# Side-chain replacements in a nanobody against a DUF7000 protein

The target, a DUF7000 domain-containing protein from Exiguobacterium: MKPLTELIQAYTSTVKQGDMPLAYRGILEFLGHLRSRFMKSGYEVSGLYPGYMDMSYVSVNTSSLKERGLKIAVVYLHGTGCFEVWLSARNRTLSEQYATTFQTVQGFHNDENLDAILERALTSSPDFDEPEQLAELIEREVERFIQDVETILEGGR

The starting nanobody: QVQLQESGGGLVQAGGSLRLSCAASGNTSSIDYMGWYRQAPGKEREFVAGIIGDITDYADSVKGRFTISRDNAKNTVYLQMNSLKPEDTAVYYCAAIEYPSMFEYWGQGTQVTVSS

A model of the two together, with the target as the first chain:
Amino acid sequence: MKPLTELIQAYTSTVKQGDMPLAYRGILEFLGHLRSRFMKSGYEVSGLYPGYMDMSYVSVNTSSLKERGLKIAVVYLHGTGCFEVWLSARNRTLSEQYATTFQTVQGFHNDENLDAILERALTSSPDFDEPEQLAELIEREVERFIQDVETILEGGR
Amino acid sequence: QVQLQESGGGLVQAGGSLRLSCAASGNTSSIDYMGWYRQAPGKEREFVAGIIGDITDYADSVKGRFTISRDNAKNTVYLQMNSLKPEDTAVYYCAAIEYPSMFEYWGQGTQVTVSS
């Protein structure tokens, strides 16, 4: 493991070039734009979670999912450059209960990471220079994901 | 196991100011995001403001009028509400989000009433 001073010096060199702060700001601005679109579409939305250069996200919810103690997060994964949608619970007890319900569903989360009950890739090559098209894609796929989740919850007891 | 307690609500005339506080207790070591939401009668709960580290975030409806801040030594977050309007009338809830699980903790709420 490199000394912390070495890691920070490398970080500073990269940030000083100028592109990284602009990219990070652009990702967060897009998530803010996406939040506004979901709010206008009638979803309950959260504040923006900027993260620690690992993940940035906004949460959305419907009355049905909220009553069940569930929520949806639209997540940008900085290390892979991908958007995903995650189903999460509001607490550990609910997360464990729903994990069994969704155990066989496509779009798994790994067992070492309990951050999501279910996850699904939205796009692995997002075009931030076409932000309206990107937002439309994400909205469409999130709506489909929510419908699929609600169908499973209604069919499974 | 995180408990949140709001205070500072009350009745105020339009154009006035209030300061809300939210104190966190219990196992707060995994809590890095705190924020405020509000719910007016007959409406859905809505995001108002959030803070993580030095980064703040605001709903468009309150930007420029409300300021979120925190005192890490006291595990307390504040919402300074200026230029209050009747449409700001709501129950205000403090929320905390656990990292990385995204688990939520909520206070019981404090009433803010803005009379015209």

The site includes a target loop running from E44 to D54, strand residues such as M55, Y57, K71 and W86, the R90 to S95 stretch, and R35 and D115. All structures and binding outcomes here come from computation, and none has been measured.

Each mutant is built on the running best, initially the starting nanobody. Replacements are always in the binder, and numbering is sequential along each chain, following no antibody scheme.

## I55->V, I97->V, Y99->W

Problem: What follows from shortening two isoleucines and enlarging a CDR3 ring?

Solution: Predicted affinity holds about level, and the starting design stays. W99 keeps the hydrogen bond to target D54 and adds packing on G51 and Y57. V97 reaches target Y49, but binder positions 32, 52 and 99 lose it, and V55 only grazes target P50. These shifts may cancel out.

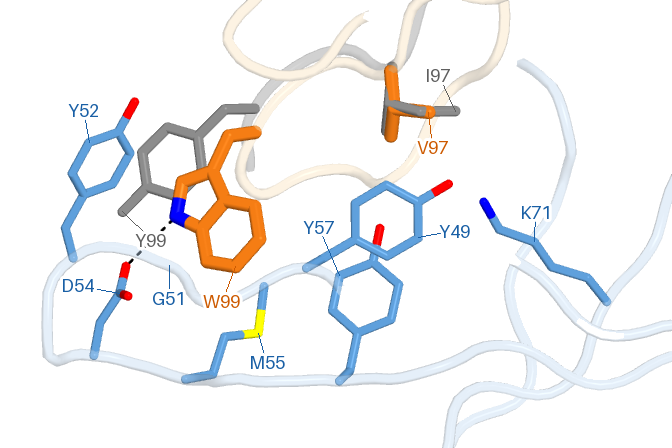
Y99->W and I97->V, with old side chains gray, new ones orange, and target residues including Y49, Y52 and D54 blue. The close-ups each come from a single predicted structure, whose polar contacts are dashed; a bond that most other predictions lack is treated as absent in the text.

## T28->I

Problem: Does a more hydrophobic residue at this CDR1 position matter?

Solution: Predicted binding is essentially unchanged, and T28 stays. Neither side chain makes lasting contact with the target, which probably explains the indifference.

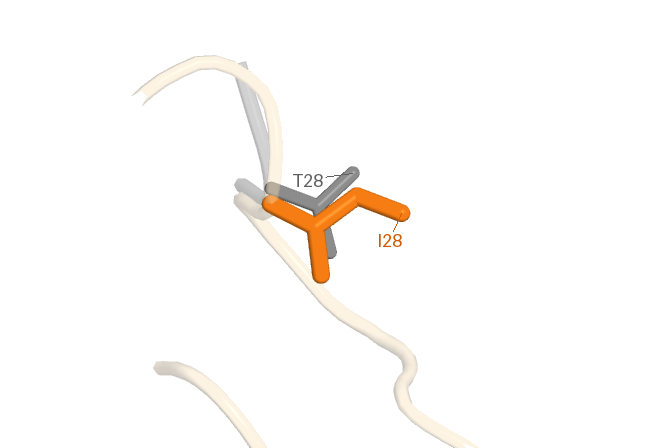
T28->I, with no target residue near enough to draw.

## D57->A, P100->H, S101->K

Problem: How does removing a CDR2 acid while enlarging two CDR3 residues affect binding?

Solution: Predicted affinity falls sharply, and the mutant is dropped. It has no reliable pose, so its contacts are unknown. In the running best, D57 forms a salt bridge with target R35 and a hydrogen bond to the target's L48 backbone. Alanine's side chain can do neither, though the replacements near target D115 may also contribute.

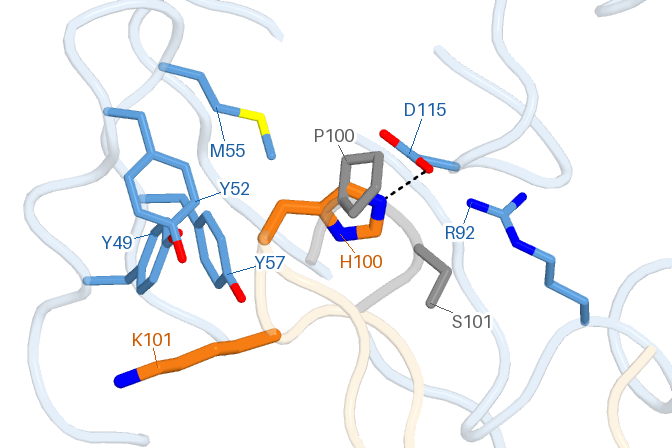
P100->H and S101->K, with target residues including M55, R92 and D115.

## I52->M, I97->A, F103->Y

Problem: What comes of a flexible methionine in CDR2, with a smaller residue and an added hydroxyl in CDR3?

Solution: Predicted affinity rises, and this mutant becomes the running best. M52 keeps isoleucine's contacts with target Y49 and P50 and extends to G51 and Y52. A97 settles against target Y49, while Y103 retains target R90, N91 and R92 but loses S95.

Nearby, binder D32 and Y99 release target Y49, and Y99 gains packing on target G51 and D54 and a hydrogen bond to the M55 backbone. A closer fit around the loop is plausible, but no single replacement can take the credit.

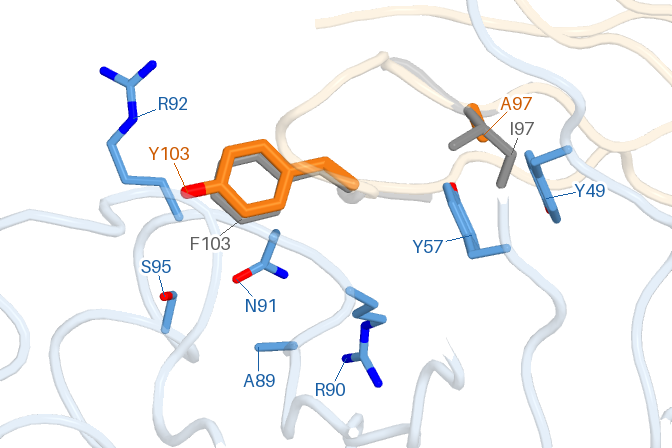
F103->Y and I97->A, with target residues including Y49, R90, N91 and R92.

## Y103->W

Problem: How does a larger ring fare at this CDR3 position?

Solution: It brings a large predicted loss, so Y103 stays. Tryptophan gains a hydrogen bond to target D115 but leaves R90. Binder Y99 also loses target G51, Y57 and its bond to the M55 backbone, suggesting that the bulk displaces other parts of CDR3.

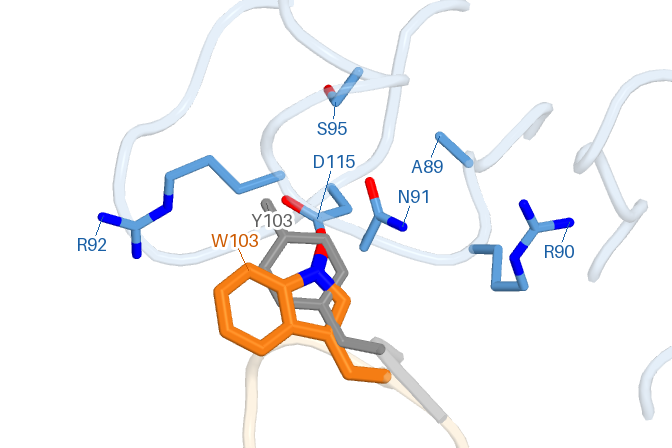
Y103->W, with target residues including R90, N91, R92 and D115.

## S101->R

Problem: What does a long, positive side chain do in place of this CDR3 serine?

Solution: It is predicted to weaken binding and is not kept. Serine only brushes target D115, whereas arginine forms a salt bridge with it and a hydrogen bond to the target's L114 backbone. These added contacts do not explain the loss.

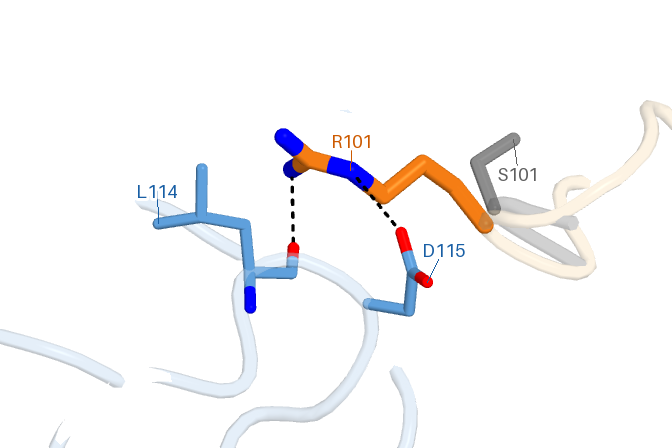
S101->R, with target L114 and D115.

## D57->Y, Y58->R, Y103->R

Problem: What if a CDR2 acid turns aromatic and two tyrosines become arginines?

Solution: Predicted affinity falls steeply, leaving the running best in place. No dependable pose emerges. The salt bridge to target R35 loses its acid, and the arginines enter positions that lay near target R35, R90 and R92, so charge repulsion is a possible cause.

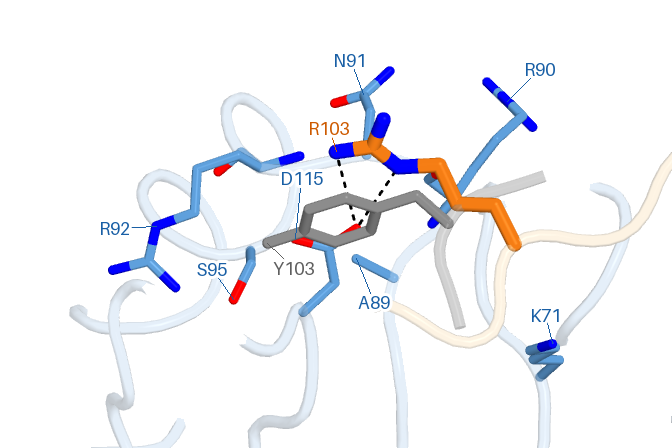
Y103->R, with target residues including K71, R90 and R92.

## D57->N, P100->L, Y103->L

Problem: How does an amide in CDR2 combine with two leucines in CDR3?

Solution: The predicted loss is large, and the mutant, which cannot be placed reliably, is set aside. Asparagine resembles aspartate in shape but lacks the charge that pairs with target R35. Losing the proline against target D115 or the ring against R90 to R92 could matter as much.

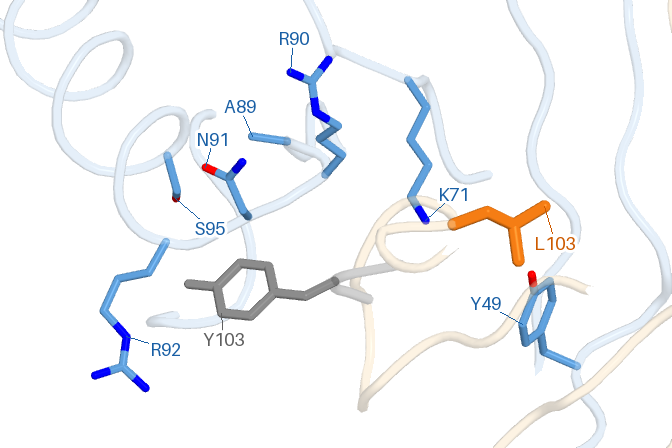
Y103->L laid onto the earlier design's pose, with target residues including R90, N91 and R92.

## Y33->F

Problem: What is the effect of removing this CDR1 hydroxyl?

Solution: The result is a predicted gain, and F33 joins the running best. Both rings rest against target Y49, so the contacts do not account for the difference. Perhaps phenylalanine avoids the cost of partly burying a hydroxyl that makes no bond to the target.

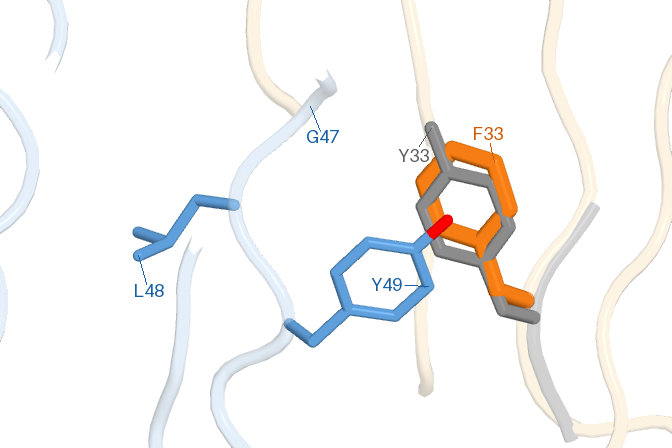
Y33->F, with target G47, L48 and Y49.

## Y103->T

Problem: What happens when a small polar residue replaces this CDR3 ring?

Solution: Predicted affinity falls, and tyrosine is retained. Threonine touches only target N91, giving up R90 and R92, and binder M102 loses target M55. A hydroxyl without the broad ring seems unable to cover this surface.

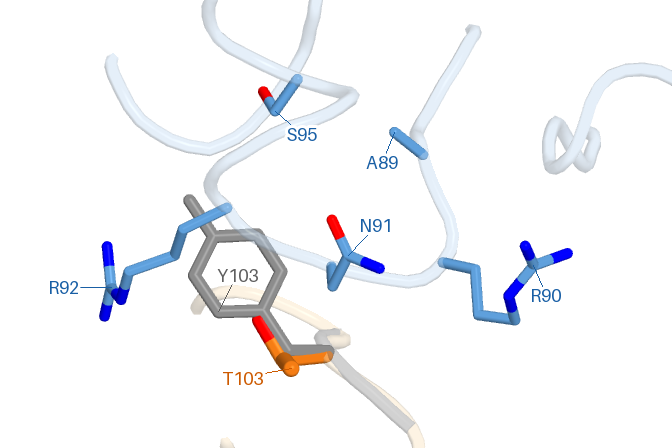
Y103->T, with target residues including R90, N91 and R92.

## D57->W, Y99->S, P100->W

Problem: How do two new tryptophans and a serine change binding?

Solution: They are predicted to weaken it greatly, and none is kept. The mutant's pose is uncertain. Tryptophan cannot replace the salt bridge to target R35, and serine is probably too short for Y99's reach across target G51, Y52, D54, M55 and Y57. The separate effects remain unresolved.

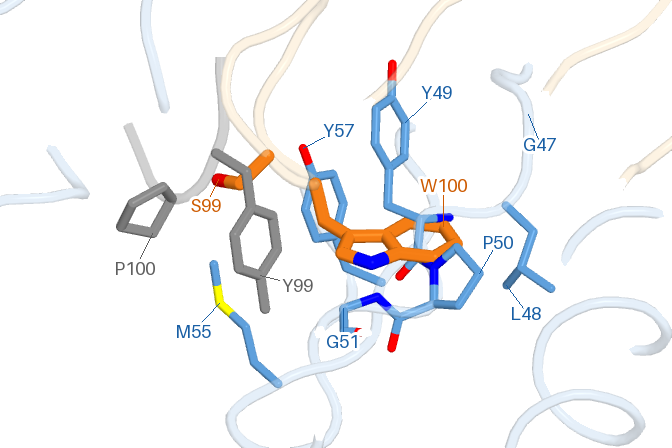
Y99->S and P100->W laid onto the earlier design's pose, with target residues including Y49, G51, M55 and Y57.

## D32->Y, F33->L, I55->V

Problem: What if CDR1 gains one ring and loses another while a CDR2 residue shortens?

Solution: A large predicted loss follows, and the running best stands. Y32 lies against target Y49 and Y52 but lacks aspartate's hydrogen bond to Y52. L33 only skims target Y49, and binder A97 and Y99 shed contacts with the same loop. V55 still meets target P50, so the CDR1 replacements seem the likelier cause.

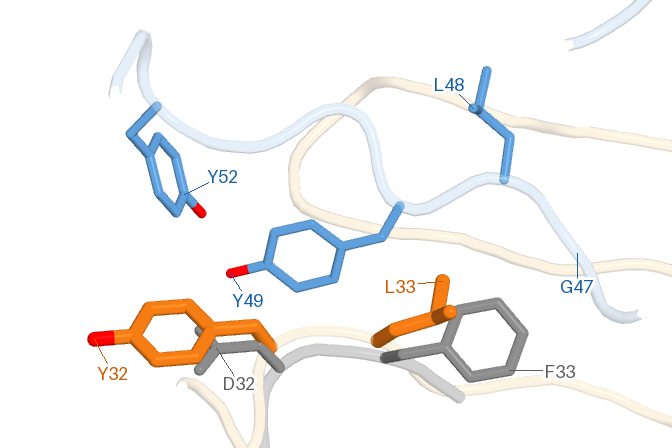
D32->Y and F33->L, with target G47, L48, Y49 and Y52.

## D57->S, Y58->R, Y103->D

Problem: What results from making CDR2 more positive and CDR3 more negative?

Solution: Predicted affinity falls far, and the mutant is discarded without a trustworthy pose. An acid at 103 might seem suited to target R90 and R92, but it sacrifices the ring. Meanwhile, CDR2 loses its acid and gains a like charge near target R35. Either could be responsible.

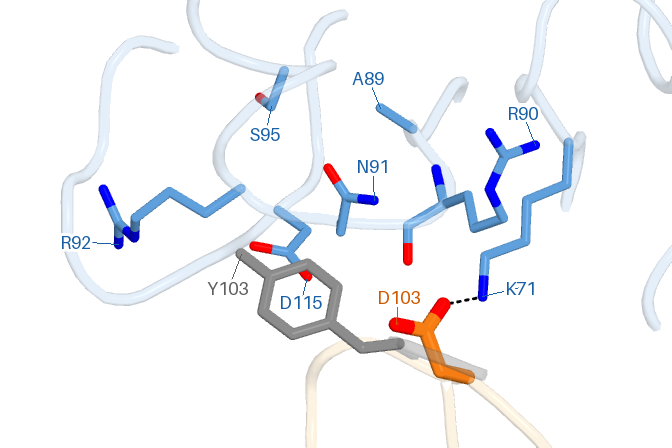
Y103->D, with target residues including K71, R90 and R92.

## Y99->E, P100->V, S101->I

Problem: How does CDR3 respond to an acid followed by two branched side chains?

Solution: The predicted loss is severe, and nothing carries forward. With no credible pose, the cause is conjecture: glutamate removes Y99's aromatic packing and may repel target D54, while losing proline may loosen the binder loop.

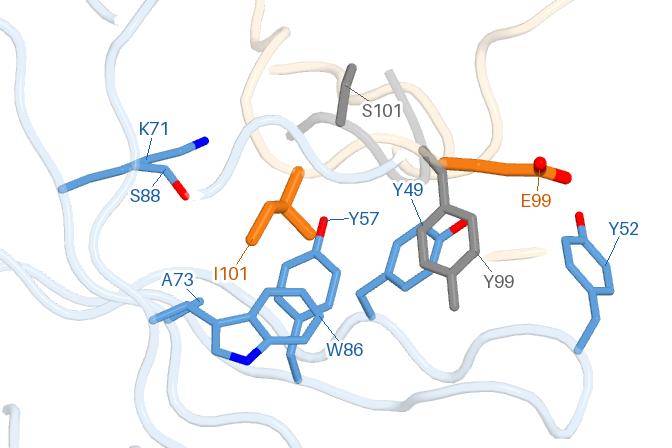
Y99->E and S101->I, with target residues including Y52, Y57, K71 and W86.

## S101->P

Problem: What does a second consecutive proline do in CDR3?

Solution: Predicted affinity falls drastically, so S101 stays. The mutant has no settled pose, and serine's faint contact with target D115 hardly explains that. Proline restricts the backbone and removes its amide hydrogen, which may distort the loop carrying binder M102.

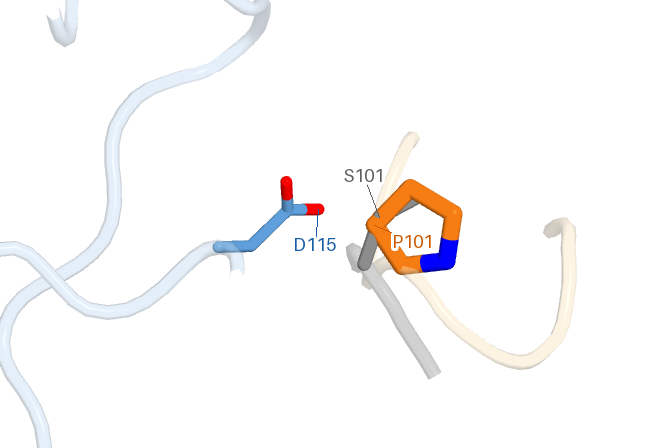
S101->P, with target D115.

## D32->W

Problem: How does a large aromatic fare in place of this CDR1 acid?

Solution: It is predicted to weaken binding markedly, and D32 remains. Aspartate touches and hydrogen-bonds to target Y52, while the mutant cannot be positioned with confidence. Tryptophan may both forfeit that bond and crowd the loop.

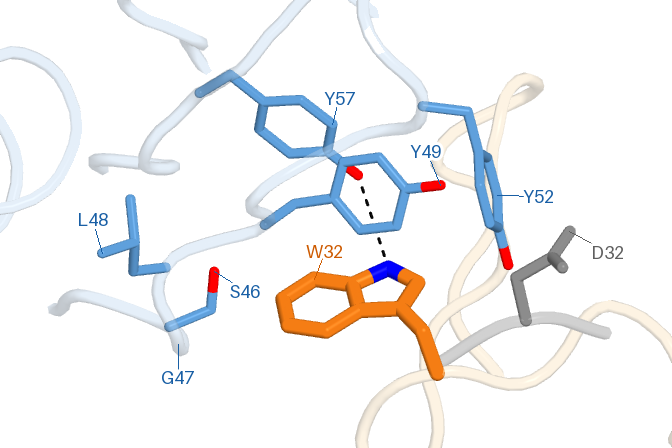
D32->W, with target residues including Y49, Y52 and Y57.

## What this target wants from a binder

The overall best design: QVQLQESGGGLVQAGGSLRLSCAASGNTSSIDFMGWYRQAPGKEREFVAGIMGDITDYADSVKGRFTISRDNAKNTVYLQMNSLKPEDTAVYYCAAAEYPSMYEYWGQGTQVTVSS

It carries Y33->F, I52->M, I97->A and F103->Y. Its interface is modelled with confidence, and its predicted affinity is far above the start's.

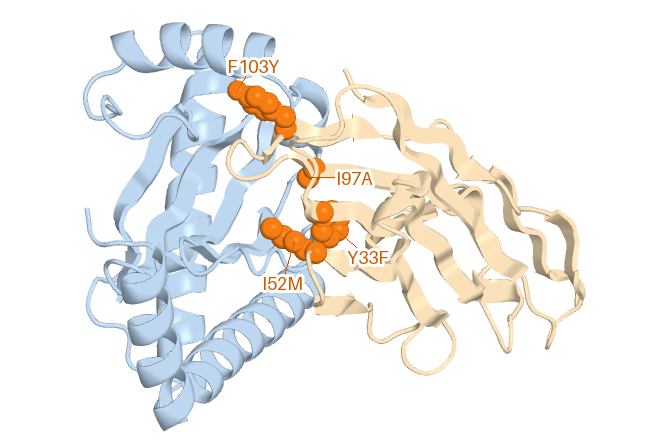
The final complex, with the target pale blue, the binder pale orange, and side chains that differ from the start as orange spheres.

The predictions favor nonpolar cover for the target loop: binder F33 and A97 on Y49, M52 along Y49 to Y52, and I55 on P50. In CDR3, they favor an aromatic at 99 that can hydrogen-bond to target D54, and a tyrosine-sized ring at 103 across target R90 to R92. Binder M102 rests on target M55, Y57, A73 and W86, and binder E104 pairs with target K71, though neither is tested by replacement.

Small acids appear to suit binder position 32, beside target Y52, and 57, opposite target R35, although D57 is never replaced alone. The predictions disfavor bulky aromatics at 32, arginine or proline in place of S101, and tryptophan or threonine at 103.